The starting design was a 70-residue minibinder against the molybdenum cofactor biosynthesis protein MoaE from a Candidatus Bathyarchaeota archaeon. It sat with its first strand paired alongside a target strand and its first helix against a target helix.

Target sequence: MWDVKIYEGPVDLPIGQVIASVRENPELDEAGCIALYLGIVRGVSEDGREVESFLVEGDRDEVEKLLRHLAARLEGRWGVIDVRIHLVMGRLSVGDPILLVVVAGEYREDVLQAVKDAVDAIKSLKVLRKTEVLRQGE

Starting binder: MIETLEDLVDAALSLADEEGASDDDILLVLERINDSDDDRDWRFRAIFPRIGKSFDLYADDDGELHIEEV

The two are predicted to dock like this:
């Protein structure tokens, strides 16, 4: 099972509702592991400069289509039970949620690989433009 | 009192705030102990990559939360 949802942000991600939806999966009694990744707008960039905001832009329909394909592929490749991807688009502030990935599966190793692959793929997605806007110039 | 997986997730999010990691990515790994249907039989690891800290969380038989830095 898999699902994808895109939000126009800033919004809070419904983490409790997503977990409840995963728990309703009829195959969940086979799960030995659930992993949850929550991506947050950081206050300091990789090179130490203060972040003011984070822009997440792209064609919503194209991004959703590619994320649905990604979720389905990860489920098949790793043999996991459930894959959920929730993405926030728009102009986001420091501390705002950007991305929620939830994966449930029988084996911890497969679950963690699916999460890692999901996060890596989303960070590399060319149709999804991600820009850190730095505070006070340089 | 910890009764559900959602309670453990909420505890891990509160821990992020207490550790000064509220603007850090969070990885939560929940593993089932035994074939129990009880949510308290899950073991929970919270990982905060930017501050480089990890914690084990679990609920005891009374529903009390235990947290240990790993």
């Amino acid at each position: 099972m898999w699902d994808v949802k895109i939000y126009e942000g800033p919004v809070d991600l419904p983490i409790g509702q997503v977990i409840a939806s995963v728990r309703e999966n009829p195959e969940l009694d086979e799960a030995g592991c659930i992993a949850l990744y929550l991506g947050i707008v950081r206050g300091v960039s990789e090179d130490g400069r203060e972040v003011e905001s984070f822009l997440v832009e792209g064609d919503r329909d194209e991004v959703e289509k590619l994320l649905r394909h990604l979720a389905a592929r990860l489920e098949g490749r790793w043999g996991v039970i459930d894959v959920r991807i929730h993405l926030v688009m728009g102009r986001l502030s420091v501390g705002d949620p950007i991305l929620l990935v939830v994966v449930a599966g029988e084996y911890r190793e497969d679950v963690l690989q699916a999460v890692k692959d999901a996060v890596d793929a989303i960070k590399s997605l060319k149709v999804l433009r991600k820009t850190e806007v730095l505070r006070q110039g340089e | 009192m910890i009764e559900t997986l959602e309670d453990l997730v909420d505890a891990a999010l509160s821990l992020a705030d207490e550790e000064g990691a509220s603007d850090d990515d969070i990885l939560l790994v929940l593993e089932r102990i035994n074939d129990s249907d009880d949510d308290r039989d899950w073991r929970f690891r919270a990982i905060f990559p930017r501050i480089g800290k990890s914690f084990d969380l679990y609920a005891d038989d009374d529903g009390e939360l235990h947290i240990e830095e790993v």

Binder I26, L28, L30 and R32 made backbone hydrogen bonds with target L38, L36, I34 and G32, respectively. At one end of this pairing, binder D23 and D25 added hydrogen bonds from a loop. Toward the other, binder E31 and D39 formed salt bridges with target R108 and R23. On the helix, binder E6 and V9 rested against target I19. Every structure and effect on binding described here is a computed estimate, presumably reasonable but never measured.

## Round 1: I26→M, L27→E, L28→R

The first round made three adjacent substitutions in the binder strand: I26→M, L27→E and L28→R. The old side chains lay against target L38, Y37 and L36, respectively.

Computed binding went down sharply, and the variant could not be placed reliably on the target. Putting charges against a largely hydrophobic surface was probably costly, although no single substitution could be blamed. The starting design remained the parent, the best design so far and the basis for the next round.

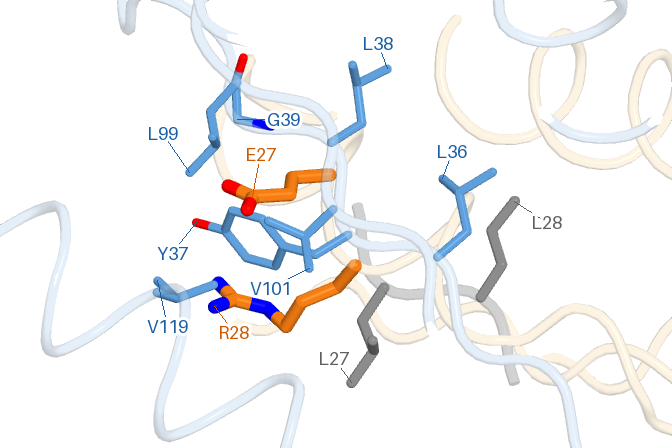
Binder L28→R and L27→E, overlaid on the parent's pose, with old side chains gray, new ones orange, and target residues including L36, Y37 and L38 blue. These views use one predicted model apiece and draw its polar contacts as dashes; only those that persist from model to model count as bonds in the text.

## Round 2: L5→F

In the binder helix, L5→F replaced a leucine that only grazed target I19, R23 and I34.

Computed binding stayed about level, so the leucine was kept. The ring settled against target R23, and binder D25 gained contact with target G39, but these additions apparently counted for little in this parent.

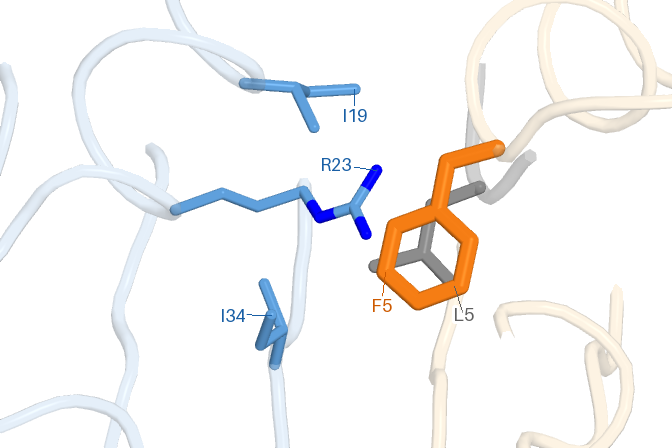
Binder L5→F beside target I19, R23 and I34.

## Round 3: D24→S

Binder D24, in the loop before the paired strand, made only marginal contact with target I40. The substitution D24→S removed its charge.

Computed binding went up, and this variant became the parent. Serine was just as peripheral, so direct contact did not explain the gain. Binder R50 no longer lay against target R42, which may have eased repulsion between positive charges. Thinning a run of aspartates may also have helped the loop settle.

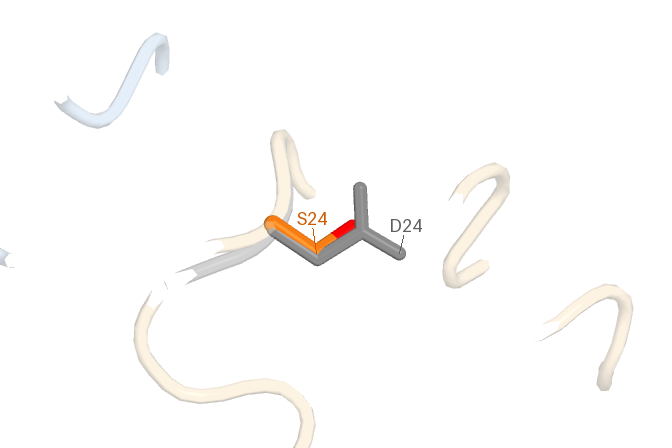
Binder D24→S, with no target residue near enough to be drawn.

## Round 4: D23→F, E31→S

This round combined D23→F with E31→S. Binder D23 had hydrogen-bonded to the backbone of target G43, while E31, on the binder strand, had formed a salt bridge with target R108.

Computed binding went down a long way, and both were discarded. The phenylalanine reached target V94 and G95 but could not make the hydrogen bond, and the serine merely brushed target G32 and R108. The new hydrophobic contact seemingly could not compensate for losing polar anchors at both ends of the strand.

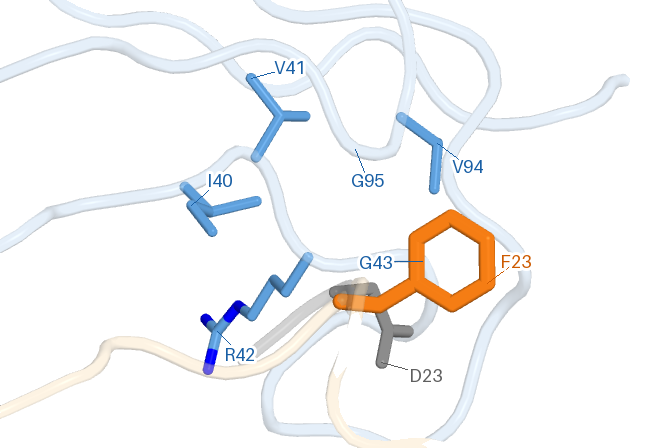
Binder D23→F with target residues including G43, V94 and G95.

## Round 5: S22→Q

S22→Q lengthened a binder loop residue that lay at the fringe of target I40 and G95.

There was essentially no change in computed binding, and the parent stood. Glutamine made the same faint contacts, suggesting that this position contributed little to the interface.

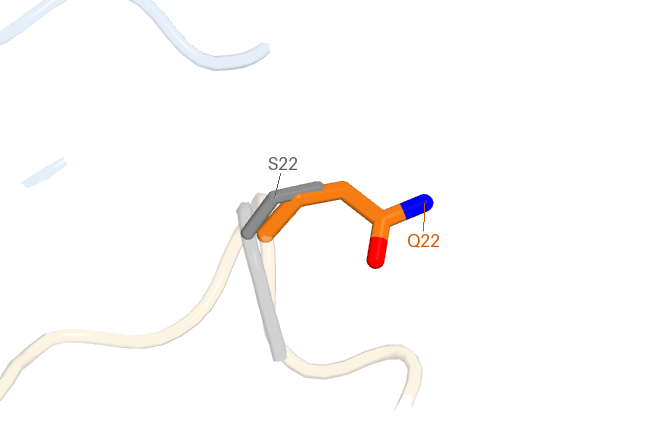
Binder S22→Q, with no target residue within drawing distance.

## Round 6: E31→I

On the binder strand, E31→I exchanged the glutamate paired with target R108 for a branched hydrophobic residue.

Computed binding went down steeply, so E31 stayed. Isoleucine still lay against target R108 and also reached C33, but the salt bridge was gone. Because this substitution came alone, it was good evidence that contact with the arginine was insufficient without a complementary charge.

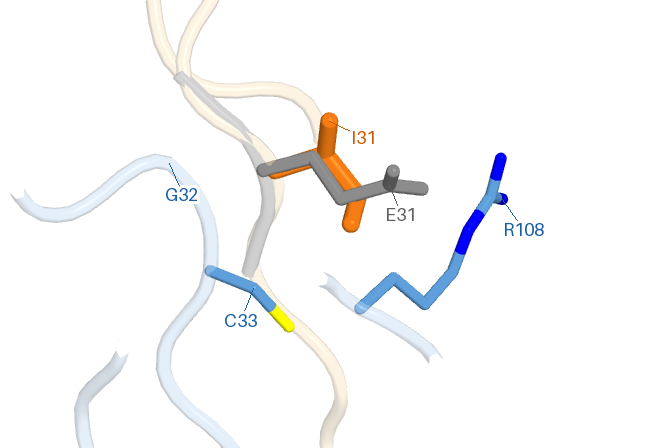
Binder E31→I near target G32, C33 and R108.

## Round 7: D23→P, S24→T

The binder loop received D23→P and S24→T. The aspartate had bonded to the backbone of target G43, and the serine had skimmed target I40.

The pair sent computed binding far down and was dropped. Proline made only glancing contact with target I40 through G43, as did threonine with target L38 and I40. The missing hydrogen bond was a plausible cause, as in round 4, though proline and the branched threonine could also have constrained the loop.

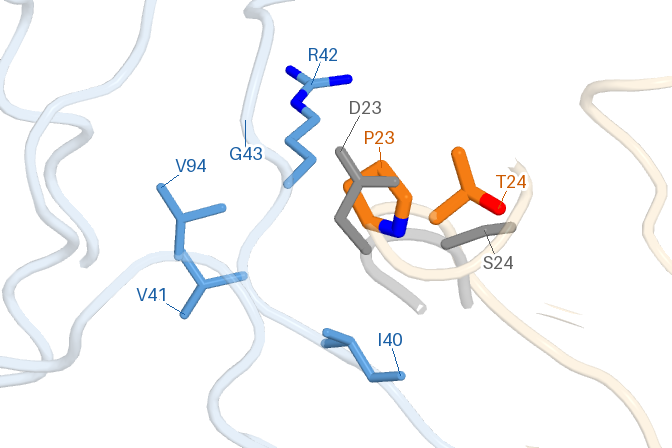
Binder D23→P and S24→T near target I40, V41, R42 and G43.

## Round 8: L5→F, S22→Q, V29→I

Here L5→F and S22→Q were joined by V29→I. Binder L5 had lightly touched target R23 and I34, S22 had bordered target I40 and G95, and V29, on the strand, had rested against target L112.

Computed binding went down, leaving the parent in place. Phenylalanine engaged target R23 and I34 more fully, while the other two kept their predecessors' contacts, so nothing there explained the decline. The first two substitutions had been neutral separately, but this round could not distinguish an effect of isoleucine from one of the combination.

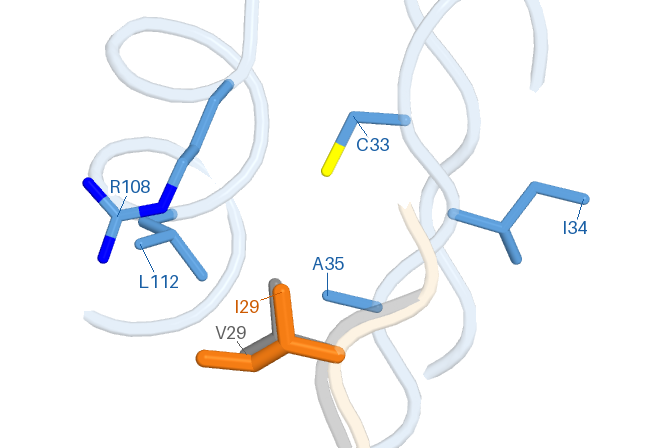
Binder V29→I with target residues including A35, R108 and L112.

## Round 9: L5→M, S22→H, I26→Y

The substitutions were L5→M, S22→H and I26→Y. Binder L5 sat loosely by target R23 and I34, and S22 by target I40 and G95, whereas I26 met target L38 through both backbone and side chain.

Computed binding went down markedly, and none was retained. Methionine fitted against target I19, R23 and I34, histidine stayed peripheral, and tyrosine preserved the contacts with target L38. However, binder D23 lost its bond to target G43, and binder V29 left target L112. The bulky tyrosine may have shifted the strand, though it was not tested alone.

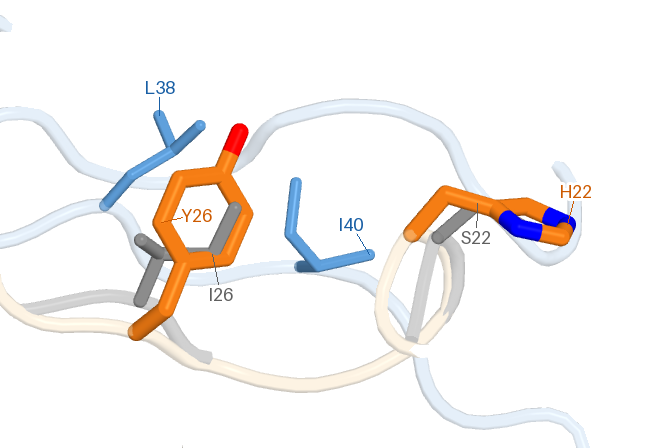
Binder I26→Y and S22→H with target L38 and I40.

## Round 10: R32→Q

R32→Q altered a binder strand residue with two roles. The arginine paired with and lay against target G32, and it also hydrogen-bonded to the backbone of target L28 and A31.

With glutamine, computed binding went down, and arginine was kept. Only the backbone pairing survived at this position, probably because glutamine lacked the reach and the guanidinium donors of arginine. Elsewhere, binder E6 shifted from target I19 to G16, and binder D37 moved away from target D29.

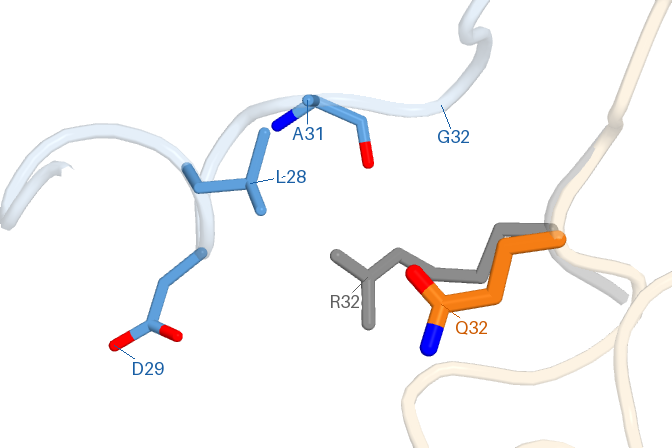
Binder R32→Q beside target L28, D29, A31 and G32.

## Round 11: L28→V, V29→I, L30→A

The middle of the binder strand took L28→V, V29→I and L30→A. The old side chains had touched target L36, L112 and I34, respectively.

Computed binding went up, and all three passed into the new parent. The backbone bonds held and isoleucine still met target L112, although valine and alanine gave up their side-chain contacts. On the helix, binder E6 gained target A20 and binder L13 gained target I15. Smaller strand residues may have let the helix settle closer, and valine and isoleucine generally suit strands, but the credit belonged to the set.

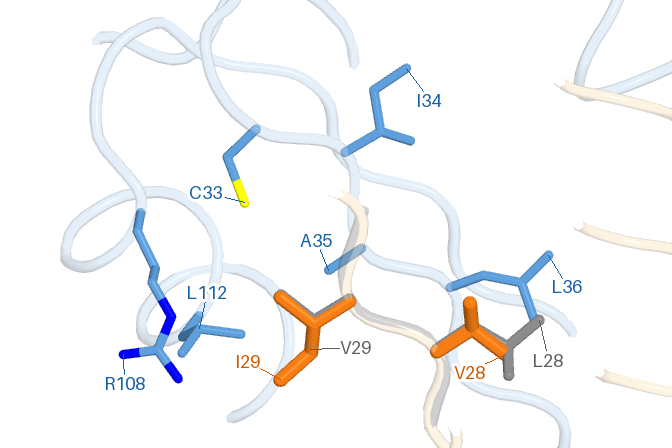
Binder V29→I and L28→V with target residues including I34, L36 and L112.

## Round 12: L5→F, D37→K

This round paired L5→F with D37→K. Binder L5 now rested against target R23, while D37, in a binder loop, lay near the similarly negative target D29.

Computed binding went up, making this variant the parent. Phenylalanine spanned target I19, R23 and I34, and lysine contacted target D29, although binder E6 lost target A20. Relief of charge repulsion was a likely contributor, given that L5→F alone had been neutral. That test had used a different parent, however, so the ring may have helped too.

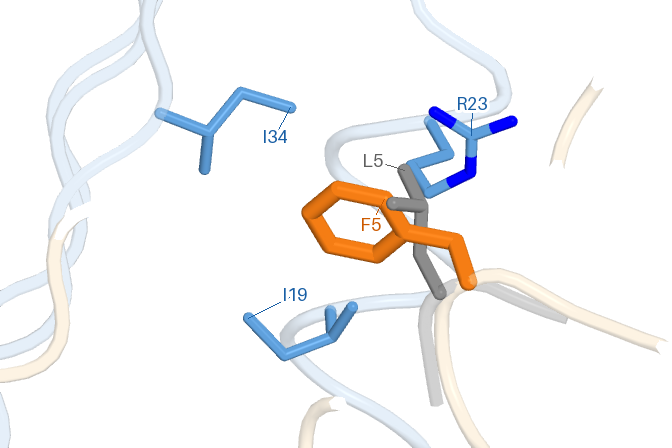
Binder L5→F with target I19, R23 and I34.

## Round 13: R32→V, W42→Q

R32→V was combined with W42→Q. Besides pairing with target G32, binder R32 had bonded to the backbone of target L28 and A31. W42, on the binder's second strand, had covered target C33 and I34.

Computed binding went down heavily, and the parent was unchanged. Valine kept the backbone pairing and touched target G32, C33 and I34, but lacked arginine's other hydrogen bonds. Glutamine found no lasting contact, and binder K37 lost target D29. Losing both polar anchoring and aromatic cover probably loosened this end of the interface.

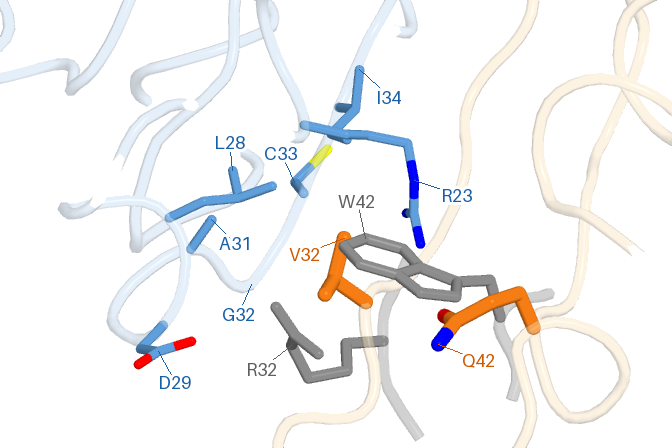
Binder R32→V and W42→Q with target residues including L28, A31, C33 and I34.

## Round 14: D25→R, V28→H, D39→A

The next variant carried D25→R, V28→H and D39→A. Binder D25 had hydrogen-bonded to target Y37 and the backbone of I40. Binder V28 paired with target L36, with side-chain contact in this parent too, and binder D39 formed the salt bridge with target R23.

Computed binding went down drastically, and the variant was set aside. No dependable bound arrangement emerged, so new contacts could not be read. Either lost aspartate, or a polar ring facing the target leucine, could have been responsible.

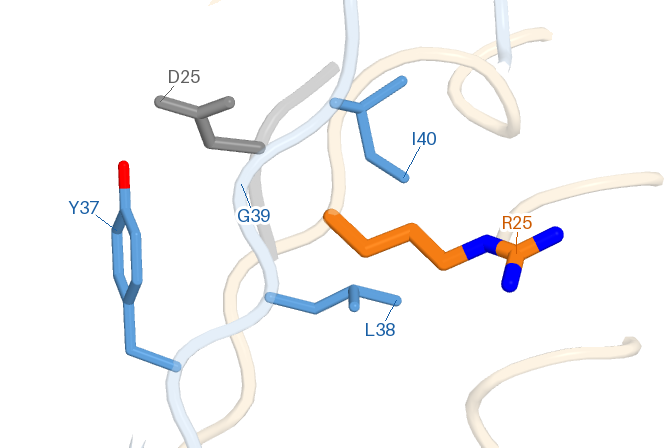
Binder D25→R, overlaid on the parent's pose, near target Y37, L38, G39 and I40.

## Round 15: E31→V

E31→V put a small, strand-favoring residue in place of the binder glutamate that bridged to target R108.

Computed binding went far down, and the glutamate stayed. The binder's position on the target became uncertain. Like serine and isoleucine, valine offered no negative charge, which again pointed to the salt bridge.

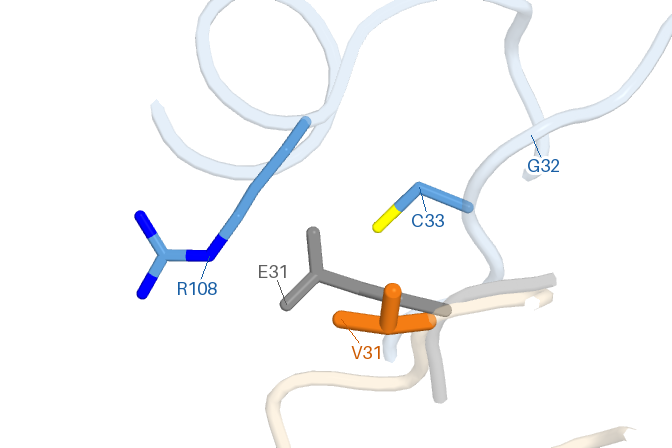
Binder E31→V, overlaid on the parent's pose, beside target G32, C33 and R108.

## Round 16: F5→M, I26→L

F5→M and I26→L both kept hydrophobic character. Binder F5 had lain across target I19, R23 and I34, and binder I26 had paired with and rested against target L38.

Computed binding went down, and neither was adopted. Methionine kept the ring's partners, and binder E6 gained contact with target G16 and a salt bridge to R23. Leucine retained only the backbone bond, while binder V28 lost side-chain contact with target L36. A looser fit along the strand was the likelier cause, although methionine could not be ruled out.

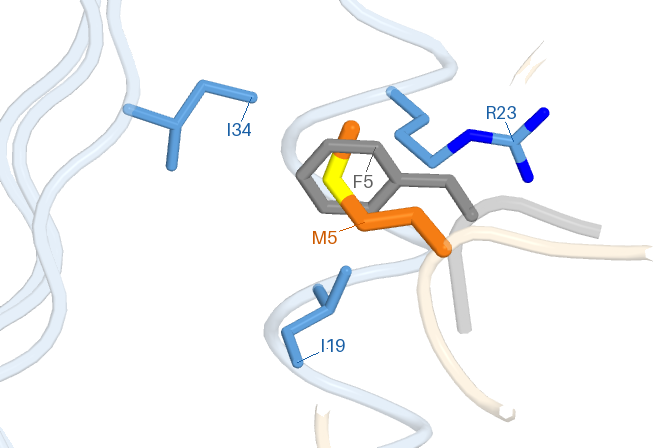
Binder F5→M near target I19, R23 and I34.

## The final design and what the target wants

The best design was the parent from round 12, carrying L5→F, D24→S, L28→V, V29→I, L30→A and D37→K. Its computed binding was far above that of the start, and its interface was predicted with confidence.

Final binder: MIETFEDLVDAALSLADEEGASDSDILVIAERINDSKDDRDWRFRAIFPRIGKSFDLYADDDGELHIEEV

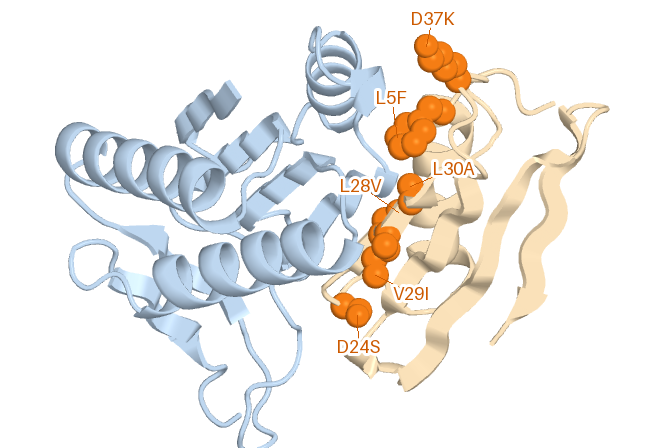
The whole final complex, with the target pale blue, the binder pale orange, and side chains that differ from the start as orange spheres.

The predictions favored a binder strand paired with target G32 through L38, with hydrophobic side chains at binder positions 26 to 30: isoleucine and leucine first, then the compact set of V28, I29 and A30. Binder F5 and L13 covered the target helix, and binder W42 covered target C33 and I34.

Polar anchors flanked this core. The best supported were an acid at binder position 31 for target R108 and an arginine at binder position 32 for the target backbone. Binder D23, D25 and D39 also appeared useful, but were changed only in combinations. The preferred design had a small neutral residue at binder position 24 and a lysine facing target D29.

The predictions argued against charged or bulky polar residues in the strand's hydrophobic stretch, like charges facing across the interface, and trading a salt bridge or hydrogen bond for extra hydrophobic contact.